Designing a minibinder against an actinomycete thioredoxin-dependent peroxiredoxin

The surface to be covered on this thioredoxin-dependent peroxiredoxin from Actinomycetes is made of helices and their neighboring loops. It includes a helix that begins with a proline, a glycine and a cysteine, surrounded by a mix of charged, polar and aromatic side chains.

Target sequence: MLDPGARLPAFALPDQDGTLVSSTSLAGHWALLWWYPRAGSPGCTIEGQELRDRAEQFRAAGCLIVGLSFDTPEENRAWAEEQGFEFPLLSDVDHSVGRLFGVERAPDDQYAAFPLRVSYLVDPAGVVRRTYAVAGVQDHAVSVLSTLTGLRSP

Starting binder, 91 residues: MKSEAKKEAIRRLAKVVLEDYKEVFEEMAKKYPNTPYSKLSPKELRELNKKFVKALKERAKKDPEAAKKFYEKDDEDFEELMDEVMEEIRK

A model of the two together, with the target as the first chain:
């Protein structure tokens, strides 16, 4: 996992619509980079619903939400359409970006098809300010918003 | 690589999860008798998870601490936990 103070790795990945989203497109914004193990699983769905339901609060705080996983754009699109997720869901099908973020499992892991559940809160300069090994999927969005409010306060 | 202690903890939690959400997993085992959770197709997974997500949210309302403990232990091992739950019900 990346530690607070690390610089955002360079990347460019397709979202669920095939649109390329890059690390440089995040510059000037706070961003929550949300790595989820598997599109459509119950934990990921609850986590995504909590983020979706607070999308206006994230927008008001100047924070983009970007999901990332090893799923294909087609798998992410079906999930996003079913759930009403409007934020981009990026597909890292060859795991190369997950490796840079330190969320790839060992190659011989029975579950190596899935990244770790980790979120990074990144500031407008591209610096990781918080790293979350997410355990409470239903509380994650609220926890991030609370942290973000504190970091943006004078 | 998981230790034997961690594998045993997952097996214990799987029994608790199965008991807490028994009807959901009984339906799943009937519908997918030979497929591990981690190997379900995206369509099968979404269909299953509609009921499971509902049950998880209802449990969180009734017993927030039990639901929170489930999610707090479920980060990187979720697929393994669900595979173990399915093994348990198929005994």
């Amino acid at each position: 996992m990346l530690d607070p103070g690390a610089r955002l790795p360079a990347f460019a990945l397709p979202d669920q619509d095939g649109t390329l989203v890059s690390s440089t497109s995040l510059a000037g914004h706070w961003a929550l980079l949300w790595w989820y193990p598997r599109a459509g699983s119950p934990g990921c769905t609850i986590e995504g619903q909590e983020l979706r339901d607070r999308a206006e609060q994230f927008r008001a705080a100047g924070c983009l939400i970007v999901g990332l996983s090893f799923d294909t754009p087609e798998e992410n699109r079906a999930w996003a359409e079913e759930q009403g997720f409007e934020f981009p869901l990026l597909s890292d099908v060859d795991h190369s970006v997950g490796r840079l973020f330190g969320v790839e499992r060992a190659p011989d892991d029975q579950y190596a098809a899935f990244p770790l559940r980790v979120s990074y809160l990144v500031d407008p300069a591209g610096v990781v300010r918080r790293t979350y090994a997410v355990a409470g999927v239903q509380d994650h969005a609220v926890s991030v918003l609370s942290t973000l409010t504190g970091l943006r306060s004078p | 690589m998981k230790s034997e202690a961690k594998k045993e903890a997952i097996r214990r939690l799987a029994k608790v999860v199965l008991e807490d959400y028994k009807e959901v997993f009984e339906e799943m085992a009937k519908k997918y008798p030979n497929t591990p959770y981690s190997k379900l197709s995206p369509k099968e997974l979404r269909e299953l998870n509609k009921k499971f997500v509902k049950a998880l949210k209802e449990r969180a309302k009734k017993d927030p601490e039990a639901a929170k403990k489930f999610y707090e232990k479920d980060d990187e091992d979720f697929e393994e936990l669900m595979d173990e739950v399915m093994e348990e019900i198929r005994k």

Every structure and binding effect here is computed, and none is measured. A script picks the swaps and applies them to the best design so far, the incumbent. Target residues are always labeled as such, and all others belong to the binder.

1. Leu40→Glu + Lys57→His + Glu72→Ile changes a loop, helix 2 and helix 3 of the starting design, which has no reliable placement on the target. Introduced into the incumbent, these swaps produce a predicted loss in binding. The mutant cannot be placed either, so there are no contacts to explain why.

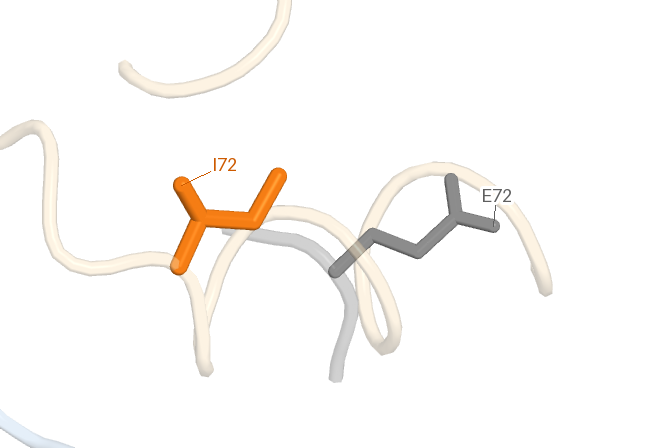
Glu72→Ile, with the old binder laid onto the new pose, the old side chain gray and the new one orange; target residues, blue in close-ups, are too distant to draw. Only one of the repeated predictions is pictured each time, with dashes for its possible hydrogen bonds; some don't hold up in repeat predictions, and the text doesn't count them.

2. Leu40→Asn + Glu72→Tyr alters the same loop and helix 3 positions, neither with an identifiable partner. With this pair, the modeled binder appears to bind less tightly. Its position remains uncertain, and the starting design stays.

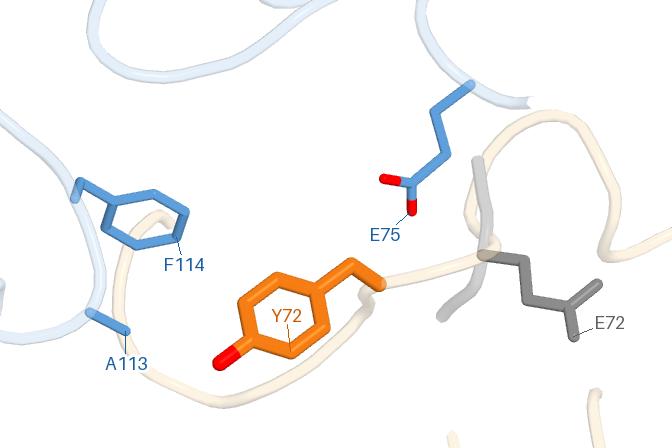
Glu72→Tyr, with the old binder laid onto the new pose, beside target Glu75, Ala113 and Phe114.

3. Phe78→Trp enlarges an aromatic residue in helix 4 whose contacts are so far undefined. Given this swap, the binder is expected to bind far better. It now docks in a credible pose, with Trp78 against target Pro42. Aromatic faces stack well on proline rings, and the broader indole probably supplies an anchor. This mutant becomes the incumbent.

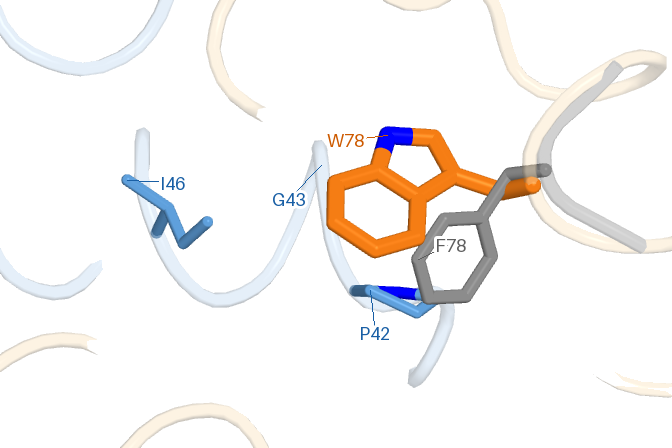
Phe78→Trp, with the old binder laid onto the new pose, beside target Pro42, Gly43 and Ile46.

4. Lys43→Glu + Leu45→Lys + Trp78→Phe replaces the indole on target Pro42 along with two helix 2 residues: Lys43 has no lasting contact, and Leu45 grazes target Arg38 and Gly40. As modeled, the combination appears to impair binding severely, and the defined pose disappears. Losing tryptophan is the likeliest cause, given mutant 3, though the other swaps may contribute.

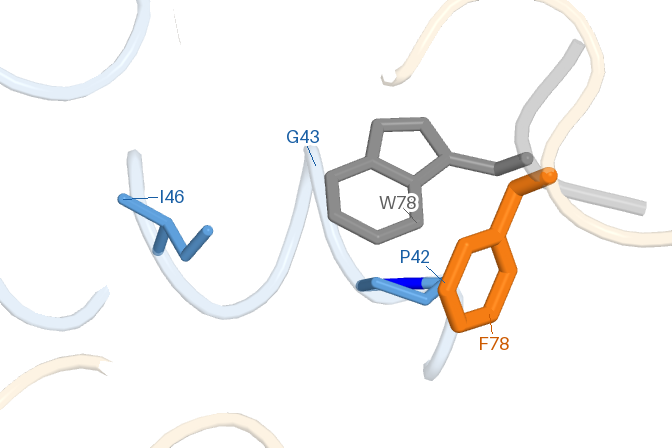
Trp78→Phe, with the mutant laid onto the earlier pose, beside target Pro42, Gly43 and Ile46.

5. Next is Lys50→Ala + Lys57→Arg + Glu80→Asp. Lys50 brushes target Glu82 and Gln83, Lys57 hydrogen-bonds to target Gln49 and pairs with target Glu50, and Glu80 has no regular partner. Against the incumbent, the mutant wins on predicted binding and is kept. Arg57 retains the lysine's interactions, rests against target Gln49 and adds a salt bridge to target Asp53, though it nears the positive target Arg52. Ala50 only brushes target Gln83, and Arg46 trades packing on target Ala78 for target Gly40. Arginine's broad guanidinium group may suit this acidic patch, but its effect is not isolated.

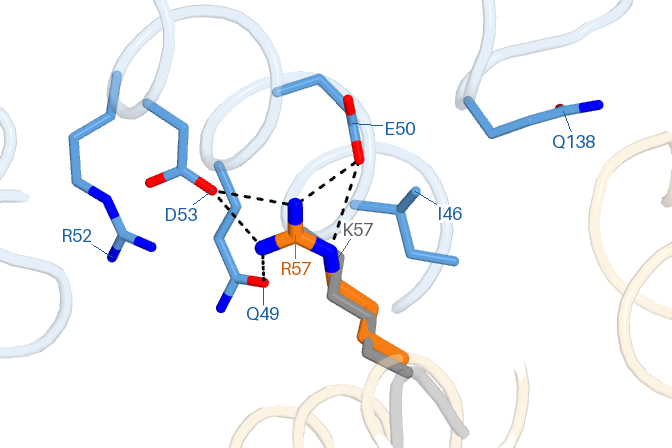
Lys57→Arg among target Gln49, Glu50, Arg52 and Asp53.

6. Glu47→Lys reverses a charge at a helix 2 position with no sustained target contact. What this does to predicted binding is improve it, so it is carried forward. Lys47 finds no partner either, but Trp78 now also lies against target Gly43. A small adjustment in seating or longer-range electrostatics could be responsible.

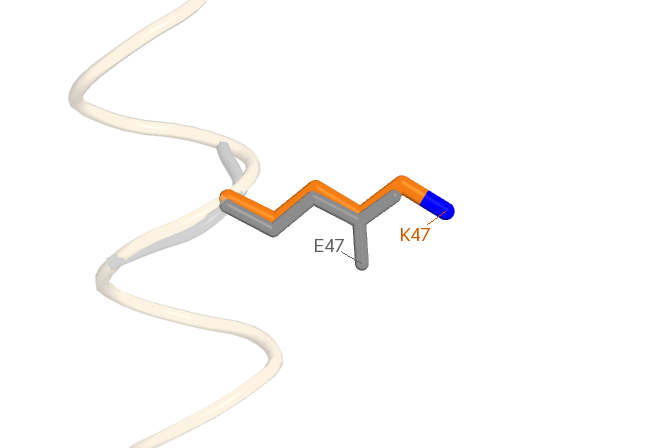
Glu47→Lys, with no target residue near enough to draw.

7. Val53→Ile + Asp75→Gly changes a helix 2 valine nestled against target Pro42, Thr45 and Ile46, and a helix 4 aspartate that touches target Pro37 and forms salt bridges with target Arg105 and Arg117. In the incumbent, the pair produces a large loss in computed binding. The pose shifts: Ile53 misses target Thr45, and Tyr71 loses its backbone hydrogen bond to target Val137. New hydrogen bonds from the Gly75 backbone to target Arg117 and Ala135, and from Asp80 to target Tyr111, apparently cannot compensate. Lost charge pairing, glycine's flexibility and extra bulk at 53 are all plausible causes.

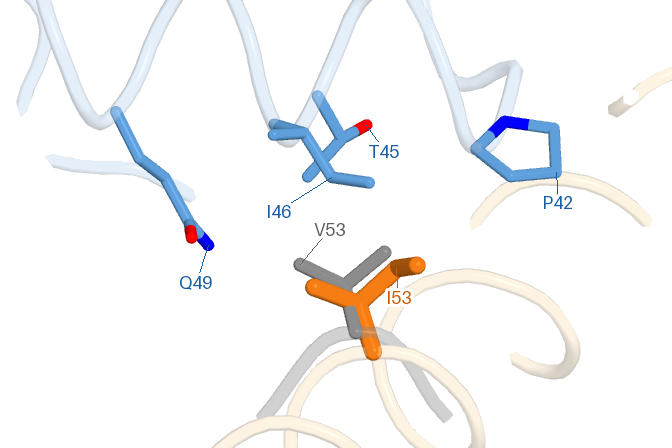
Val53→Ile beside target Pro42, Thr45, Ile46 and Gln49.

8. Lys2→Arg + Lys73→Met replaces two loop lysines that do not consistently reach the target. With these swaps, the modeled binder appears to bind more tightly, and both are kept. Neither new residue engages the target, and Asn49 stops packing against target Ser41, so the contacts do not explain the gain.

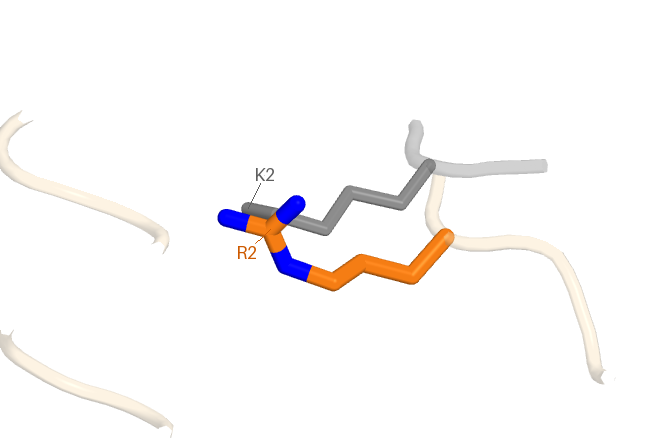
Lys2→Arg, with no target residue within drawing distance.

9. Glu72→His replaces a helix 3 residue that just skims target Ala135. Given histidine, the binder is predicted to bind about the same, and the incumbent stays. His72 settles against target Ala135 and Gly136, while Glu79 loses its salt bridge to target Arg38. These changes may offset each other.

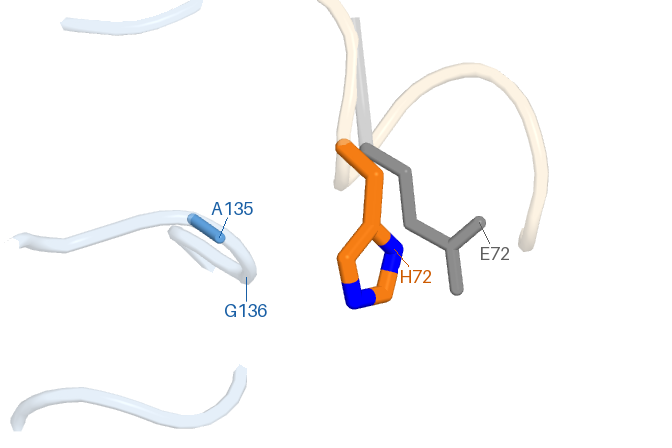
Glu72→His beside target Ala135 and Gly136.

10. This mutant is Leu18→Lys + Asn49→Asp + Arg57→Lys. Leu18 in helix 1 has no stable target contact, Asn49 hydrogen-bonds to the backbone of target Gly40 and touches target Pro42, and Arg57 engages target Gln49, Glu50 and Asp53. The modeled result appears to be greatly impaired binding. Asp49 exchanges the backbone bond for a salt bridge to target Arg38, and Lys57 loses target Asp53. Aspartate lacks asparagine's hydrogen-bond donor, which may matter, and a charge at 18 could also disturb the binder's fold.

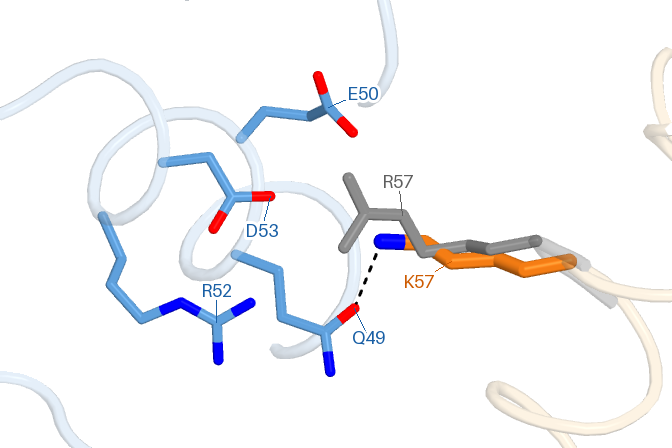
Arg57→Lys beside target Gln49, Glu50, Arg52 and Asp53.

11. Ala50→Asn + Arg57→Tyr changes the alanine grazing target Gln83 and the arginine paired with target Glu50 and Asp53. Against the incumbent, it is predicted to lose heavily. Asn50 gains a hydrogen bond to target Gln83 and Asp80 to target Tyr111, but Tyr57 makes no lasting contact. The added bonds probably cannot replace a positive group at the acidic patch.

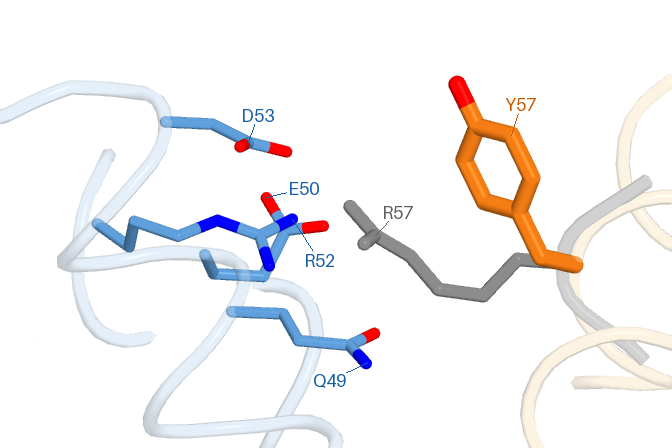
Arg57→Tyr with target Gln49, Glu50, Arg52 and Asp53.

12. Glu76→Lys reverses the charge of a helix 4 residue lying against target Tyr111. What it does to computed binding is essentially nothing, and it is not kept. Lys76 preserves the packing, probably because either side chain can lay its methylene groups on the ring. Glu79 gives up its salt bridge to target Arg38 and hydrogen-bonds to target Tyr111.

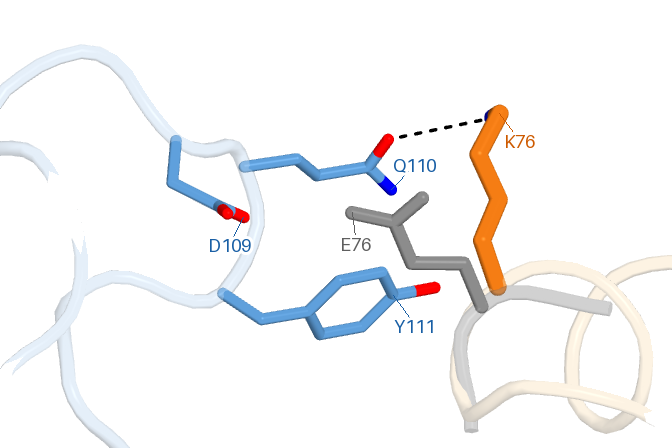
Glu76→Lys beside target Asp109, Gln110 and Tyr111.

13. Tyr71→Phe + Glu76→Asp trims two side chains. Tyr71 in helix 3 contacts target Ile46 and Gln138 and bonds backbone to backbone with target Val137, while Glu76 leans on target Tyr111. Introduced together, the swaps produce a predicted gain in binding, and both are kept. Phe71 preserves the tyrosine's contacts without the hydroxyl. Asp76 keeps its packing and adds a salt bridge to target Arg105, despite approaching target Asp109. Elsewhere, Glu79 meets target Tyr111, Asn49 regains target Ser41, and Arg57 moves away from target Arg52 and bonds to the backbone of target Ile46. Arg46 and Arg57 lose some packing. The new salt bridge may help, but neither swap can claim the gain alone.

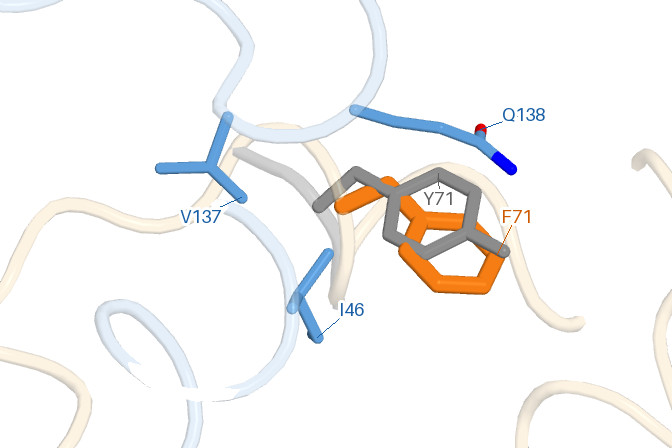
Tyr71→Phe beside target Ile46, Val137 and Gln138.

14. Asp76→Leu + Glu79→Phe makes two acidic positions hydrophobic. Asp76 pairs with target Arg105 and Glu79 with target Arg38. Both touch target Tyr111, and Glu79 also meets target Phe114. With these swaps, the modeled binder appears to bind less tightly. Leu76 still packs, but Phe79 makes only glancing contact, and Met82 comes off target Pro42. The salt bridges are gone, which suggests that this area prefers acids despite its aromatic rings.

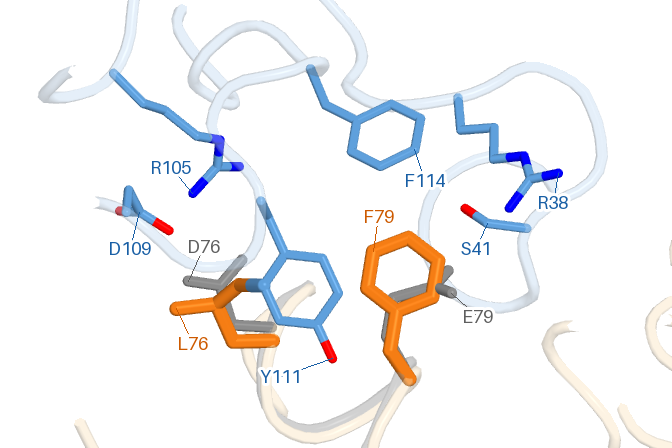
Asp76→Leu + Glu79→Phe among target Arg38, Arg105, Tyr111 and Phe114.

15. Asn49→Asp + Glu72→Arg + Met82→Arg alters the asparagine lying along target Gly40, Ser41 and Pro42, a glutamate skimming target Gly136, and a helix 4 methionine on target Pro42. Given all three, the binder is expected to bind far worse. No dependable pose remains to inspect. Crowding charges around the nonpolar proline is a possible cause.

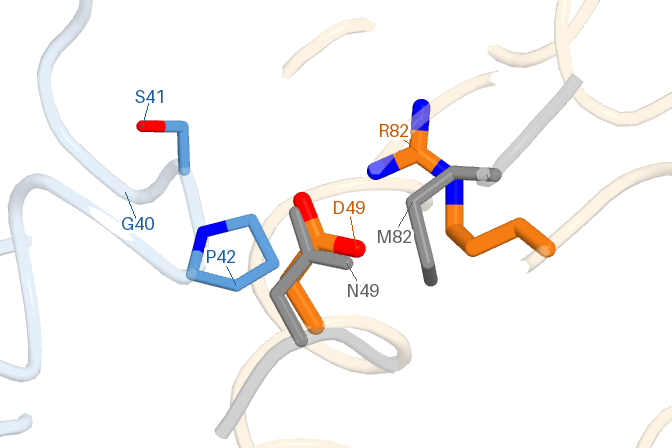
Asn49→Asp + Met82→Arg with target Gly40, Ser41 and Pro42.

16. Arg57→Ile replaces the side chain that pairs with target Glu50 and hydrogen-bonds to target Gln49 and the backbone of target Ile46. Modeled on its own, it appears to impair binding. Ile57 merely grazes target Gln49, although Arg46 gains packing on target Gly40 and Asp75 on target Arg117. This single swap supports the idea that arginine's reach and polar bonds matter here.

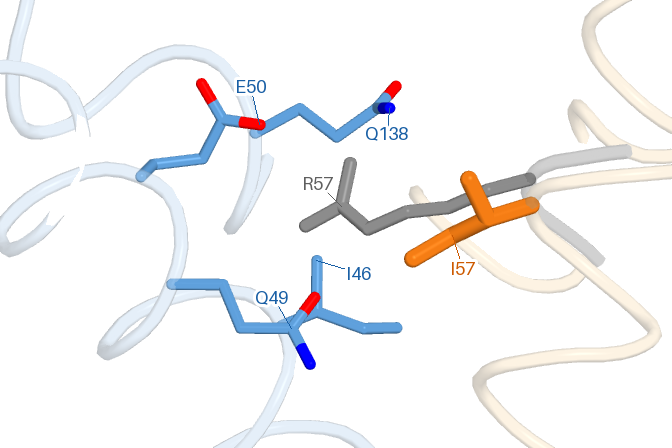
Arg57→Ile beside target Ile46, Gln49, Glu50 and Gln138.

17. Val53→Pro + Phe70→Asp changes the valine against target Pro42, Thr45 and Ile46, plus a helix 3 phenylalanine with no persistent target contact. Against the incumbent, it loses by a wide predicted margin and can no longer be placed reliably. Proline may disrupt helix 2, and Asp70 may weaken the binder's internal packing.

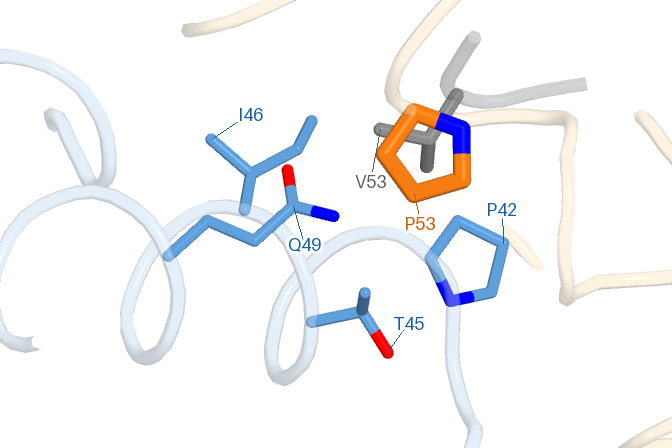
Val53→Pro with target Pro42, Thr45, Ile46 and Gln49.

18. Arg57→Lys + Phe70→Trp + Glu79→Ser changes that same phenylalanine, the arginine at target Ile46, Gln49 and Glu50, and the glutamate at target Arg38, Tyr111 and Phe114. What it does to predicted binding is reduce it sharply. Lys57 loses the backbone bond to target Ile46, Ser79 retains only target Tyr111, and Met82 leaves target Pro42. Trp70 gains no partner. These losses may add up, outweighing new contacts from Arg46 to target Gly40 and from Asp76 to target Tyr111.

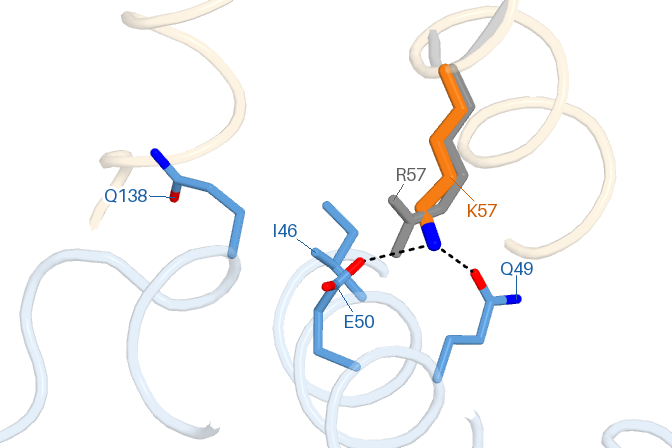
Arg57→Lys beside target Ile46, Gln49, Glu50 and Gln138.

The best design overall is mutant 13, which has a confidently modeled interface and is predicted to bind far better than the start. It carries Lys2→Arg + Glu47→Lys + Lys50→Ala + Lys57→Arg + Tyr71→Phe + Lys73→Met + Glu76→Asp + Phe78→Trp + Glu80→Asp.

Final sequence: MRSEAKKEAIRRLAKVVLEDYKEVFEEMAKKYPNTPYSKLSPKELRKLNAKFVKALRERAKKDPEAAKKFFEMDDDDWEDLMDEVMEEIRK

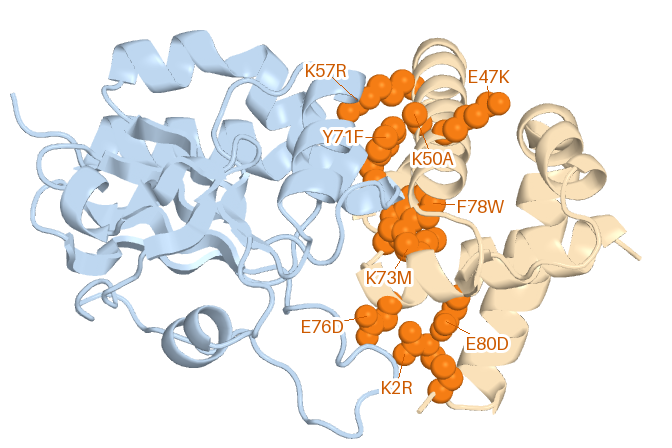
The whole final complex, with the target pale blue, the binder pale orange and side chains that differ from the start as orange spheres.

The predictions favor a binder that surrounds target Pro42 with uncharged side chains. Tryptophan at 78 has the clearest support. It is joined by a compact Val53, a nonpolar Met82 and the amide of Asn49, with Phe71 covering nearby target Ile46.

Around that center, they favor complementary charges: arginine at 57 for target Glu50, and acids at 75, 76 and 79 facing target Arg117, Arg105 and Arg38, although lysine does about as well as glutamate at 76. Arg46 also pairs with target Glu82, a contact no swap tests directly.

They disfavor phenylalanine at 78 and isoleucine at 57. On the weaker evidence of combined swaps, they also argue against lysine or tyrosine at 57, charges at 49 or 82, isoleucine or proline at 53, and removing the acids at 75 or 79.